Editing a minibinder against a SAM-dependent methyltransferase

The target is a SAM-dependent methyltransferase from Streptomycetaceae: MLIAKAVCRELELAVCDGPVVRLREGVDPVVADGVHRVLTRSGACWSFRQRAYVFADLYPSGRAAELVERIVARRCAVPRPDRGVVSCPQSIAELLWSEIPHGEGMEALEPSAGHGVLAAEGAARGWVMDCYEIDGDRAADITRAGIARTVGTADFLTIEARAEYDAVVMYPPHRRNVAVEHILHAHRFLRPGGVLGALVSIGIENTAGPAGRKFQELLKCSSYIHVLDDHDFEDGYLLSPTGLRLRAQLLYLYADDAQG

The starting design is an 86-residue minibinder: MKLDYVDVEIDGKKYRFILKDDEILRILKEKYEKSKEKNNGNKLTENGLSLPASKETLKALKAFMRHASASSKKREEAIKEFKKLI

A model of the two together, with the target as the first chain:
């Protein structure tokens, strides 16, 4: 479907900085709505913190300007495969949740929810689920499924942490540095005595650098790993054969029960 | 950076507990050093201990992890409870 010429003109005037696209101030609401639709259909999400559209899959080094040029040249959205987003297989979601202490009506968070597979399993187990998902179309899909109490369309790392959840379940972005940042942030959302469960790459516990060292200190006395084997990925219609089957594990982190 | 750990296997499932500089790791190492003569799959390495375990041992380790970073008093109580279960 072709987009209006006024939408193309606004896209040409937008400021692009790496993965980020920022519109001029004072754009006509009708034109802004057209820009919103074409950018979100092309894989962007609105970031409240940045007051801009973000193509999250272009981090750390991708350039939105090239994508915007293609949109304008085509006068329509550019369909994009979900790079770096691999759905958690149902069997893995069941396994992950089986390790989390059950409590009817307990509250849990799935940050960076993707298609909401972990949230769906949690809801089926009687958990009250909240989700964050940066992609507007995926967030809308989670909402339509009716499995979550709330769904925030946002970059999870921009959300102010409050220790409000009994559990956090996550399948963070694949890259170790990004995954570590998400886990560190998500851990802060746990109530005392809460548990975080994450599907992560093998060896994430050895991530280098300042964030990696902070992560290692967090893991030191409050974590365990459930090692996955090839049969655990048998439901992997949506798993890359090169990425997940032999390179993933389940990591569990506890929040300090230190009220006492 | 190197992390100390205990690897536990039960019913074909494998778990790794990260227990760097922890009293629990020392207790487990001491226990399994004493049982060395009738070794049943125990493996002690420079970085950790690997053992087949009971469901009770797995439960005890998971319960301890909830208190691993707690105040020294709560942590000491959790260690005492762990010792009773193994």
């Amino acid at each position: 479907m072709l987009i209006a010429k006024a939408v193309c003109r606004e896209l040409e005037l937008a400021v692009c900085d790496g993965p980020v696209v920022r519109l001029r101030e004072g754009v006509d609401p009708v034109v802004a709505d057209g820009v919103h639709r074409v950018l979100t259909r092309s894989g962007a999400c609105w970031s409240f913190r940045q007051r801009a559209y973000v193509f999250a899959d272009l981090y750390p080094s991708g350039r939105a300007a090239e994508l915007v040029e293609r949109i304008v040249a085509r006068r329509c959205a550019v369909p994009r495969p979900d790079r770096g987003v691999v759905s958690c297989p149902q069997s893995i979601a069941e396994l992950l949740w089986s390790e989390i202490p059950h409590g009817e009506g307990m509250e849990a968070l799935e940050p960076s929810a993707g298609h909401g597979v972990l949230a769906a399993e949690g809801a089926a187990r009687g958990w009250v689920m909240d989700c964050y998902e940066i992609d507007g179309d995926r967030a809308a899909d989670i909402t339509r499924a009716g499995i979550a109490r709330t769904v925030g369309t946002a970059d999870f790392l921009t959300i102010e942490a409050r220790a409000e959840y009994d559990a956090v379940v996550m399948y963070p972005p694949h890259r170790r540095n990004v995954a570590v940042e998400h886990i560190l942030h998500a851990h802060r959302f746990l109530r005392p005595g809460g548990v975080l469960g994450a599907l992560v790459s093998i060896g994430i516990e050895n991530t280098a650098g300042p964030a990696g060292r902070k992560f290692q200190e967090l893991l030191k006395c409050s974590s365990y790993i459930h090692v996955l084997d090839d049969h655990d990925f048998e439901d992997g219609y949506l798993l890359s054969p090169t990425g997940l089957r032999l390179r993933a594990q389940l990591l569990y982190l506890y929040a300090d029960d230190a009220q006492g | 950076m190197k992390l100390d750990y205990v690897d536990v296997e039960i019913d074909g499932k494998k778990y790794r507990f990260i227990l760097k500089d922890d009293e629990i790791l020392r207790i487990l190492k001491e226990k399994y050093e004493k049982s060395k003569e009738k070794n049943n799959g125990n493996k002690l390495t420079e970085n950790g201990l690997s053992l087949p375990a009971s469901k009770e041992t797995l439960k005890a380790l998971k319960a301890f992890m909830r208190h691993a970073s707690a105040s020294s008093k709560k942590r000491e109580e959790a260690i005492k409870e762990f010792k009773k279960l193994i």

Every structure and every change in binding described here is a prediction, not a measurement.

Problem. The first candidate combines R16E, on the binder's second strand, with L19I in the loop beyond. State whether the pair is favourable or unfavourable for binding.

Solution. Strongly unfavourable, by prediction, so the starting design remains the baseline. Binder Arg16 makes a backbone hydrogen bond with target Ile225, and binder Leu19 only grazes target Lys220. The edited binder cannot be placed reliably on the target. Charge reversal is a plausible cause, but the two edits cannot be separated.

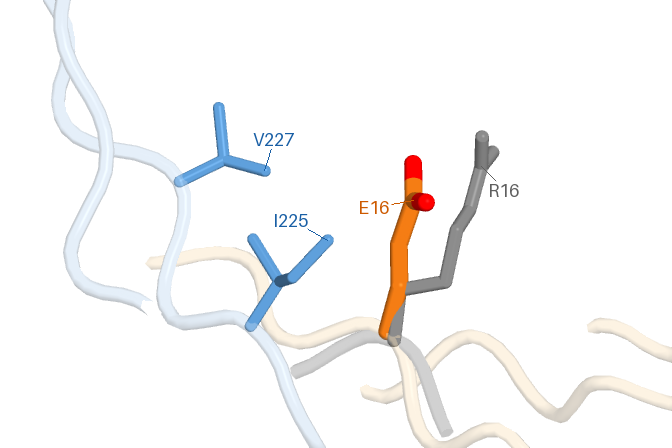
R16E near target Ile225 and Val227, with the old side chain gray, the new one orange and target residues blue. Dashes in these pictures mark polar contacts in a single prediction; the discussion ignores those that don't recur across predictions.

Problem. Would R66K, on the binder's second helix, make a stronger or a weaker candidate?

Solution. Neither; predicted binding seems equivalent, and Arg66 stays. Both side chains are long and positive, and both rest against target Tyr254. Binder His67 gains a hydrogen bond to target Asp257 without evident benefit.

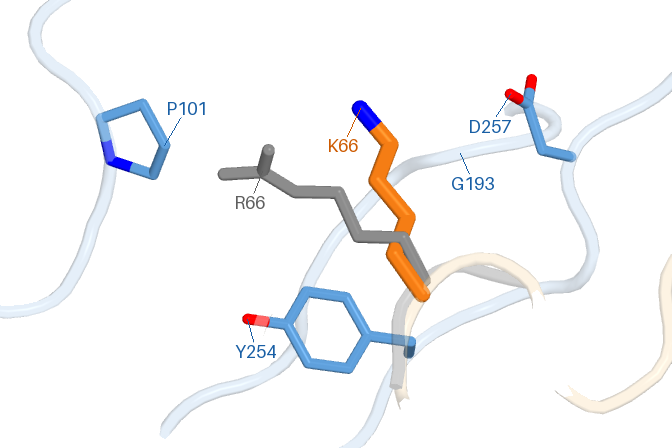
R66K with target Tyr254 and Asp257.

Problem. Do K13N and Y15W, both on the second strand, make this binder stickier?

Solution. Yes, it is predicted to be stickier, and both edits join the baseline. Binder Lys13 had a salt bridge with target Asp232, whereas Asn13 only brushes that residue and target His226. Binder Trp15 loses the tyrosine's hydrogen bond to target Glu99 but still lies against Glu99, Tyr224 and His226. Its broader ring may cover that patch better, though either edit could be responsible.

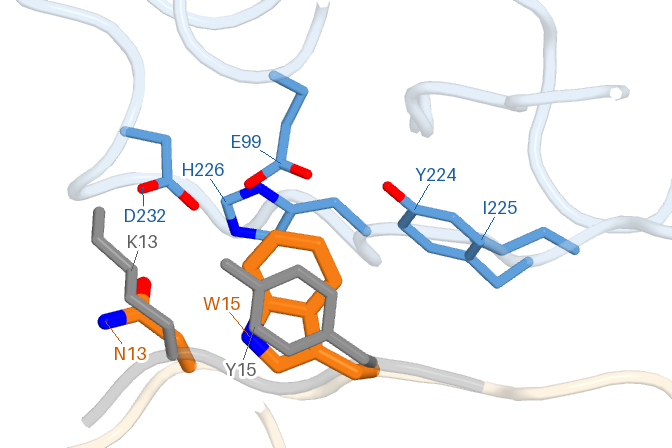
Y15W and K13N with target Glu99, Tyr224, His226 and Asp232.

Problem. State whether M65K, on the second helix, is favourable or unfavourable for binding.

Solution. Favourable, as computed, and it is carried forward. Like the methionine, binder Lys65 lies along target Ser222, Ser223 and Tyr224, but a hydrogen bond to the backbone of target Lys220 replaces a backbone bond to Ser222. Binder Ile18 gains contact with Lys220 and loses its backbone bond to Ser223. Lysine probably fits because its carbon chain preserves the packing while its amine reaches a backbone carbonyl.

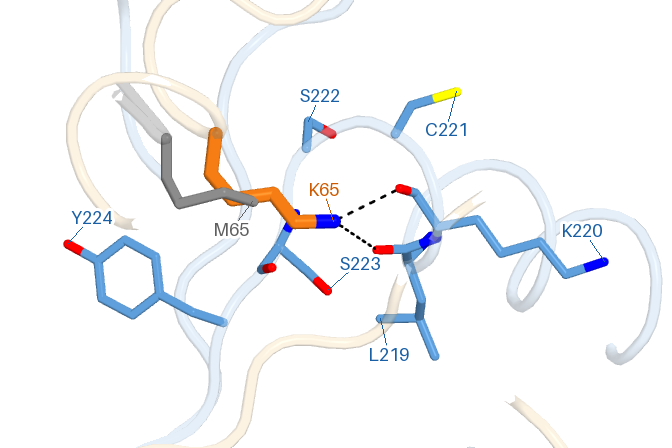
M65K beside the target stretch from Leu219 to Tyr224.

Problem. Would the W15I variant be a stronger or a weaker candidate for binding the target?

Solution. Weaker, the prediction suggests, so Trp15 stays. Isoleucine keeps contact with target Tyr224 and His226 but no longer reaches Glu99. A small branched side chain seems unable to span what the flat ring covers.

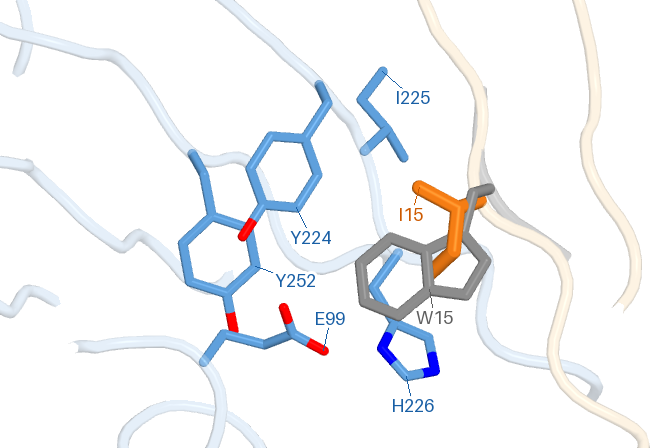
W15I with target Glu99, Tyr224 and His226.

Problem. Does K65L make this binder stickier to the target?

Solution. No, it is modelled as far less sticky, and Lys65 stays. Leucine sits against target Cys221, Tyr224 and Tyr254, giving up Ser222, Ser223 and the hydrogen bond to Lys220. Binder Ile18 also loses its contact with Lys220. Hydrophobic bulk apparently cannot replace a long chain with a hydrogen-bonding tip.

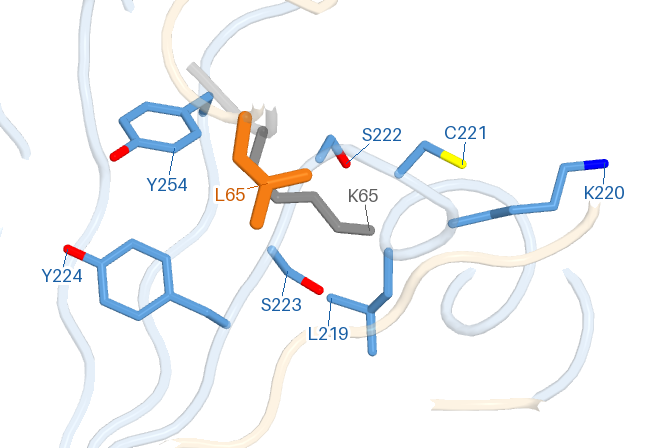
K65L with target Lys220, Cys221, Tyr224 and Tyr254.

Problem. Take F17M on the second strand together with K65Y. Is the pair favourable or unfavourable for binding?

Solution. Unfavourable in the prediction, and neither edit is kept. Binder Met17 touches target Tyr224, as the phenylalanine did. Binder Tyr65 retains target Ser223 and Tyr224 but loses Ser222 and the hydrogen bond to Lys220. That echoes the leucine result, although removing the ring at position 17 may also cost something.

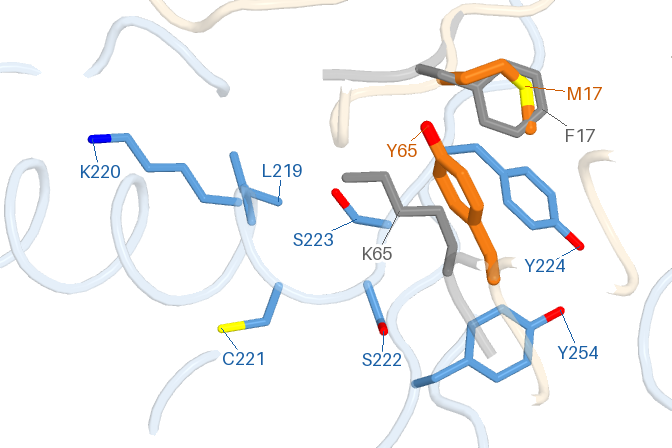
K65Y and F17M with target Lys220, Ser223 and Tyr224.

Problem. Would I18D, at the end of the second strand, give a stronger or a weaker candidate?

Solution. Much weaker, it seems from the model, so Ile18 stays. The isoleucine nestles against target Leu219 and Lys220, while aspartate scarcely reaches Lys220. A nearby lysine might seem to invite an acid, but this spot probably presents mostly hydrocarbon, a poor setting for a short, charged side chain.

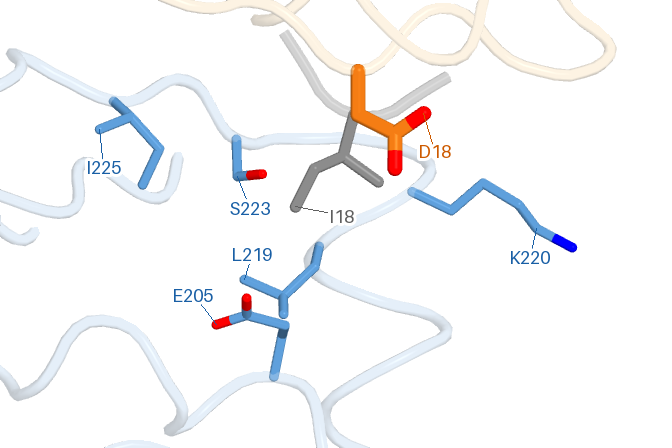
I18D with target Glu205, Leu219 and Lys220.

Problem. Does W15I make the binder stickier when joined by A68M, in the loop after the second helix?

Solution. No, it is predicted to be much less sticky, and the baseline stands. Binder Met68 settles against target Cys221, which the alanine only skimmed, but binder Ile15 again loses target Glu99, and binder Lys65 slips off target Ser222. The added loop contact does not make up for the missing ring.

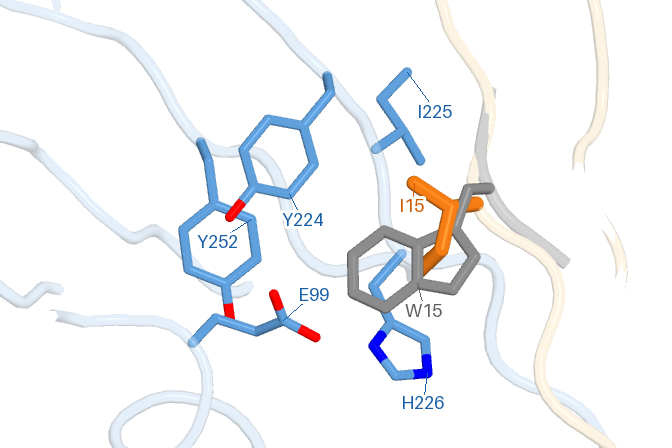
W15I with target Glu99, Tyr224 and His226.

Problem. State whether I18Y, combined with K62Y on the second helix, is favourable or unfavourable for binding.

Solution. Unfavourable, as modelled, and both are dropped. Binder Tyr18 keeps target Leu219, trades Lys220 for Ile225 and hydrogen-bonds to Glu205. Binder Tyr62 still leans on target Tyr224 but cannot make the lysine's salt bridge with Glu99. The lost charge pair may outweigh the new contacts, though this candidate does not isolate it.

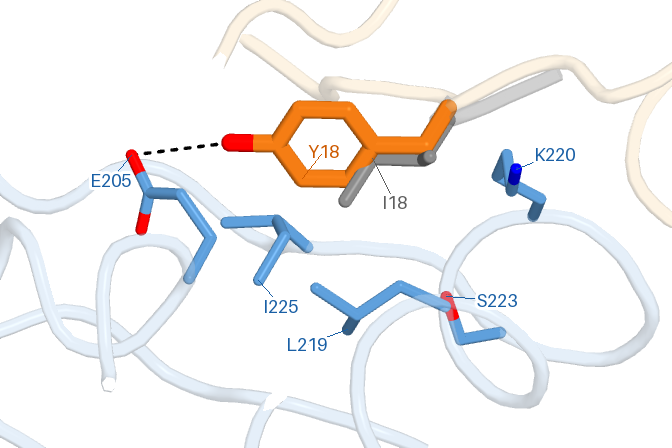
I18Y with target Glu205, Leu219 and Ile225.

Problem. Would A70Q, in the loop after the second helix, make a stronger or a weaker candidate?

Solution. Neither; computed binding is about the same, and Ala70 stays. Alanine and glutamine alike make only glancing contact with target Asp256, so the longer polar side chain appears to find little to do.

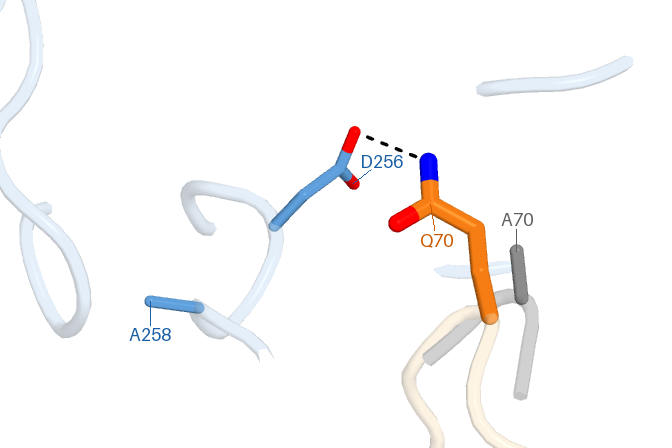
A70Q near target Asp256 and Ala258.

Problem. Does K14Q, on the second strand, make this binder stickier?

Solution. No, it is expected to be less sticky, so Lys14 stays. Both residues rest on target Val227 and share a backbone hydrogen bond with it. Elsewhere, binder Leu3 loses target Gln216, but the contacts at the edited position do not explain the result.

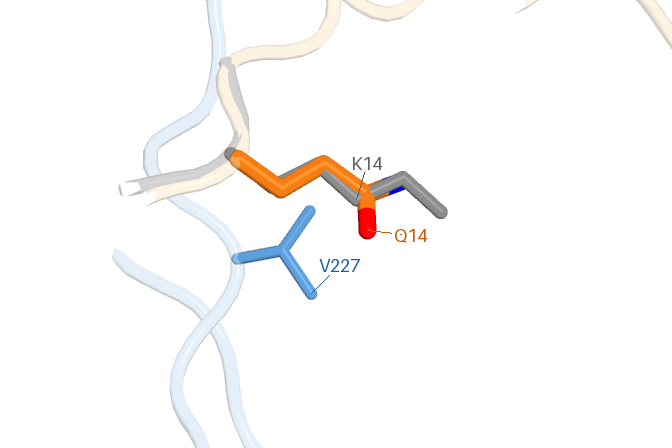
K14Q beside target Val227.

Problem. State whether K62T is favourable or unfavourable for binding.

Solution. Very unfavourable, by prediction, and Lys62 stays. Threonine keeps contact with target Tyr224 but loses the salt bridge with Glu99, while binder Ile18 and Lys20 both lose target Lys220. Both replacements tried at position 62 remove the salt bridge, and both candidates fare worse, which suggests that the charge matters.

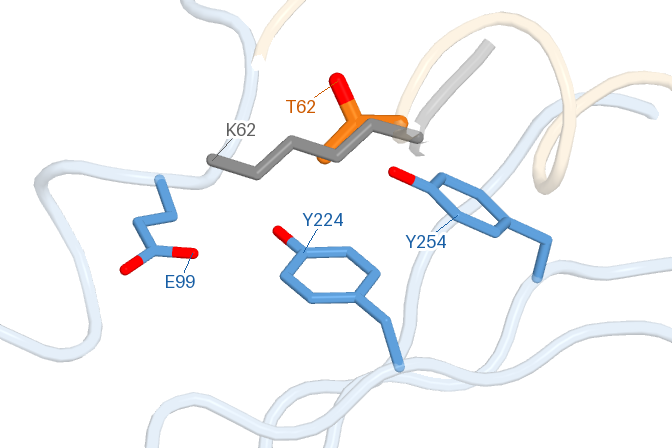
K62T with target Glu99, Tyr224 and Tyr254.

Problem. Would the N13D variant be a stronger or a weaker candidate?

Solution. Neither; it seems equivalent in the prediction, and Asn13 stays. In the current baseline this asparagine hydrogen-bonds to target His226, which the similarly shaped aspartate hardly touches. That bond therefore seems to contribute little.

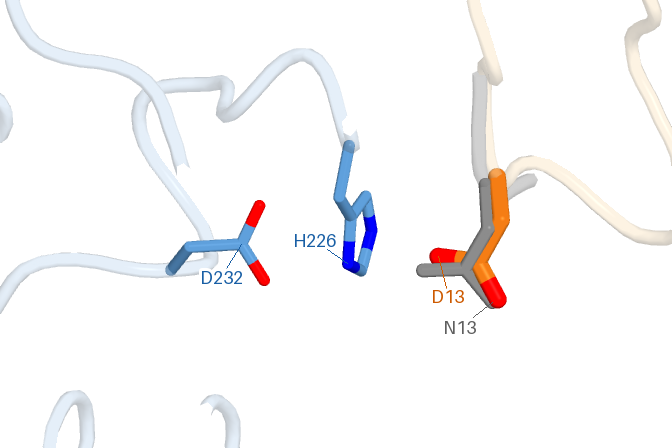
N13D with target His226 and Asp232.

Problem. Does I18L make this binder stickier to the target?

Solution. No, it is modelled as about equally sticky, so Ile18 stays. Leucine keeps target Leu219 and Lys220 and adds contact with Glu205. Set beside the aspartate result, this suggests that hydrophobic character matters more here than the exact branching.

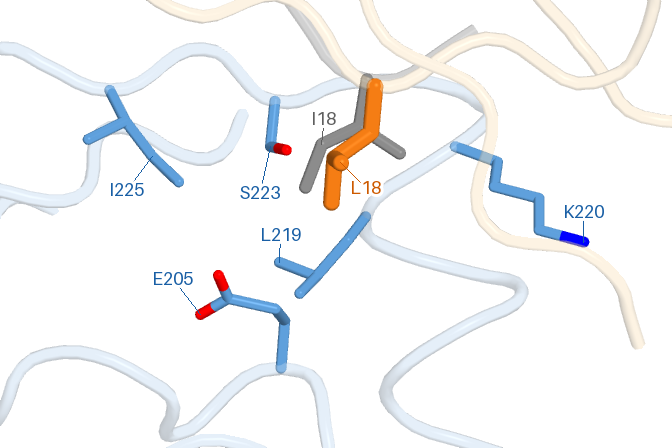
I18L with target Glu205, Leu219 and Lys220.

Problem. State whether D4K, in a loop near the binder's N-terminus, is favourable or unfavourable for binding.

Solution. Favourable, as computed, and it joins the baseline. Neither residue makes lasting contact with the target, and the only contact change is that binder Lys20 leaves target Lys220. Reversing the charge might improve longer-range electrostatics, but the contacts do not account for the gain.

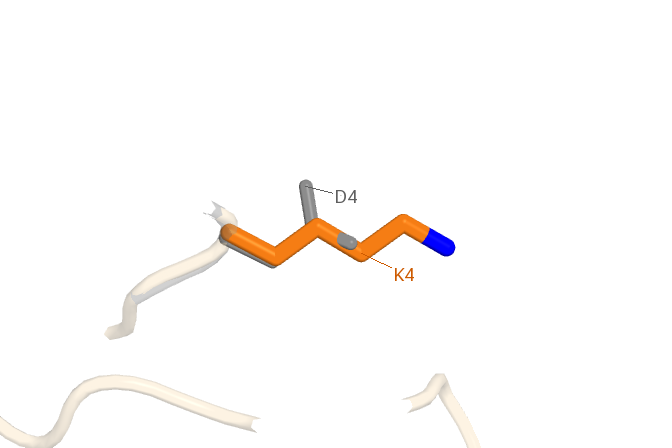
D4K, with no target residue near enough to be drawn.

The best design carries D4K, K13N, Y15W and M65K, and is predicted to bind far better than the start, with a confidently modelled interface: MKLKYVDVEIDGNKWRFILKDDEILRILKEKYEKSKEKNNGNKLTENGLSLPASKETLKALKAFKRHASASSKKREEAIKEFKKLI

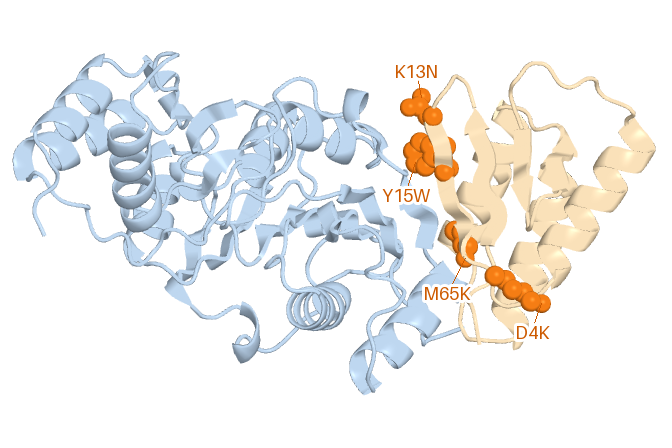
The whole final complex, with the target pale blue, the binder pale orange and the side chains that differ from the start as orange spheres.

What, then, does this target want from a binder? The predictions favour a strand that pairs with the target's own, through backbone hydrogen bonds from binder Lys14 and Arg16 to target Val227 and Ile225. Along that strand they favour a broad aromatic ring at position 15, spanning target Glu99, Tyr224 and His226, and isoleucine or leucine at position 18, against target Leu219 and Lys220. Between them, binder Phe17 rests on target Tyr224.

On the binder's second helix, the predictions favour two lysines: Lys62 to pair with target Glu99, and Lys65 to reach the backbone of target Leu219 and Lys220. Arginine or lysine serves at position 66 against target Tyr254. Binder Lys74 adds a salt bridge with target Asp257, though no edit tests it, and lysine is preferred to aspartate at position 4 despite making no steady contact.

The predictions argue against shrinking binder position 15 to isoleucine, putting aspartate at 18, replacing the lysines at 14, 62 or 65 with the neutral residues tried, and combining R16E with L19I.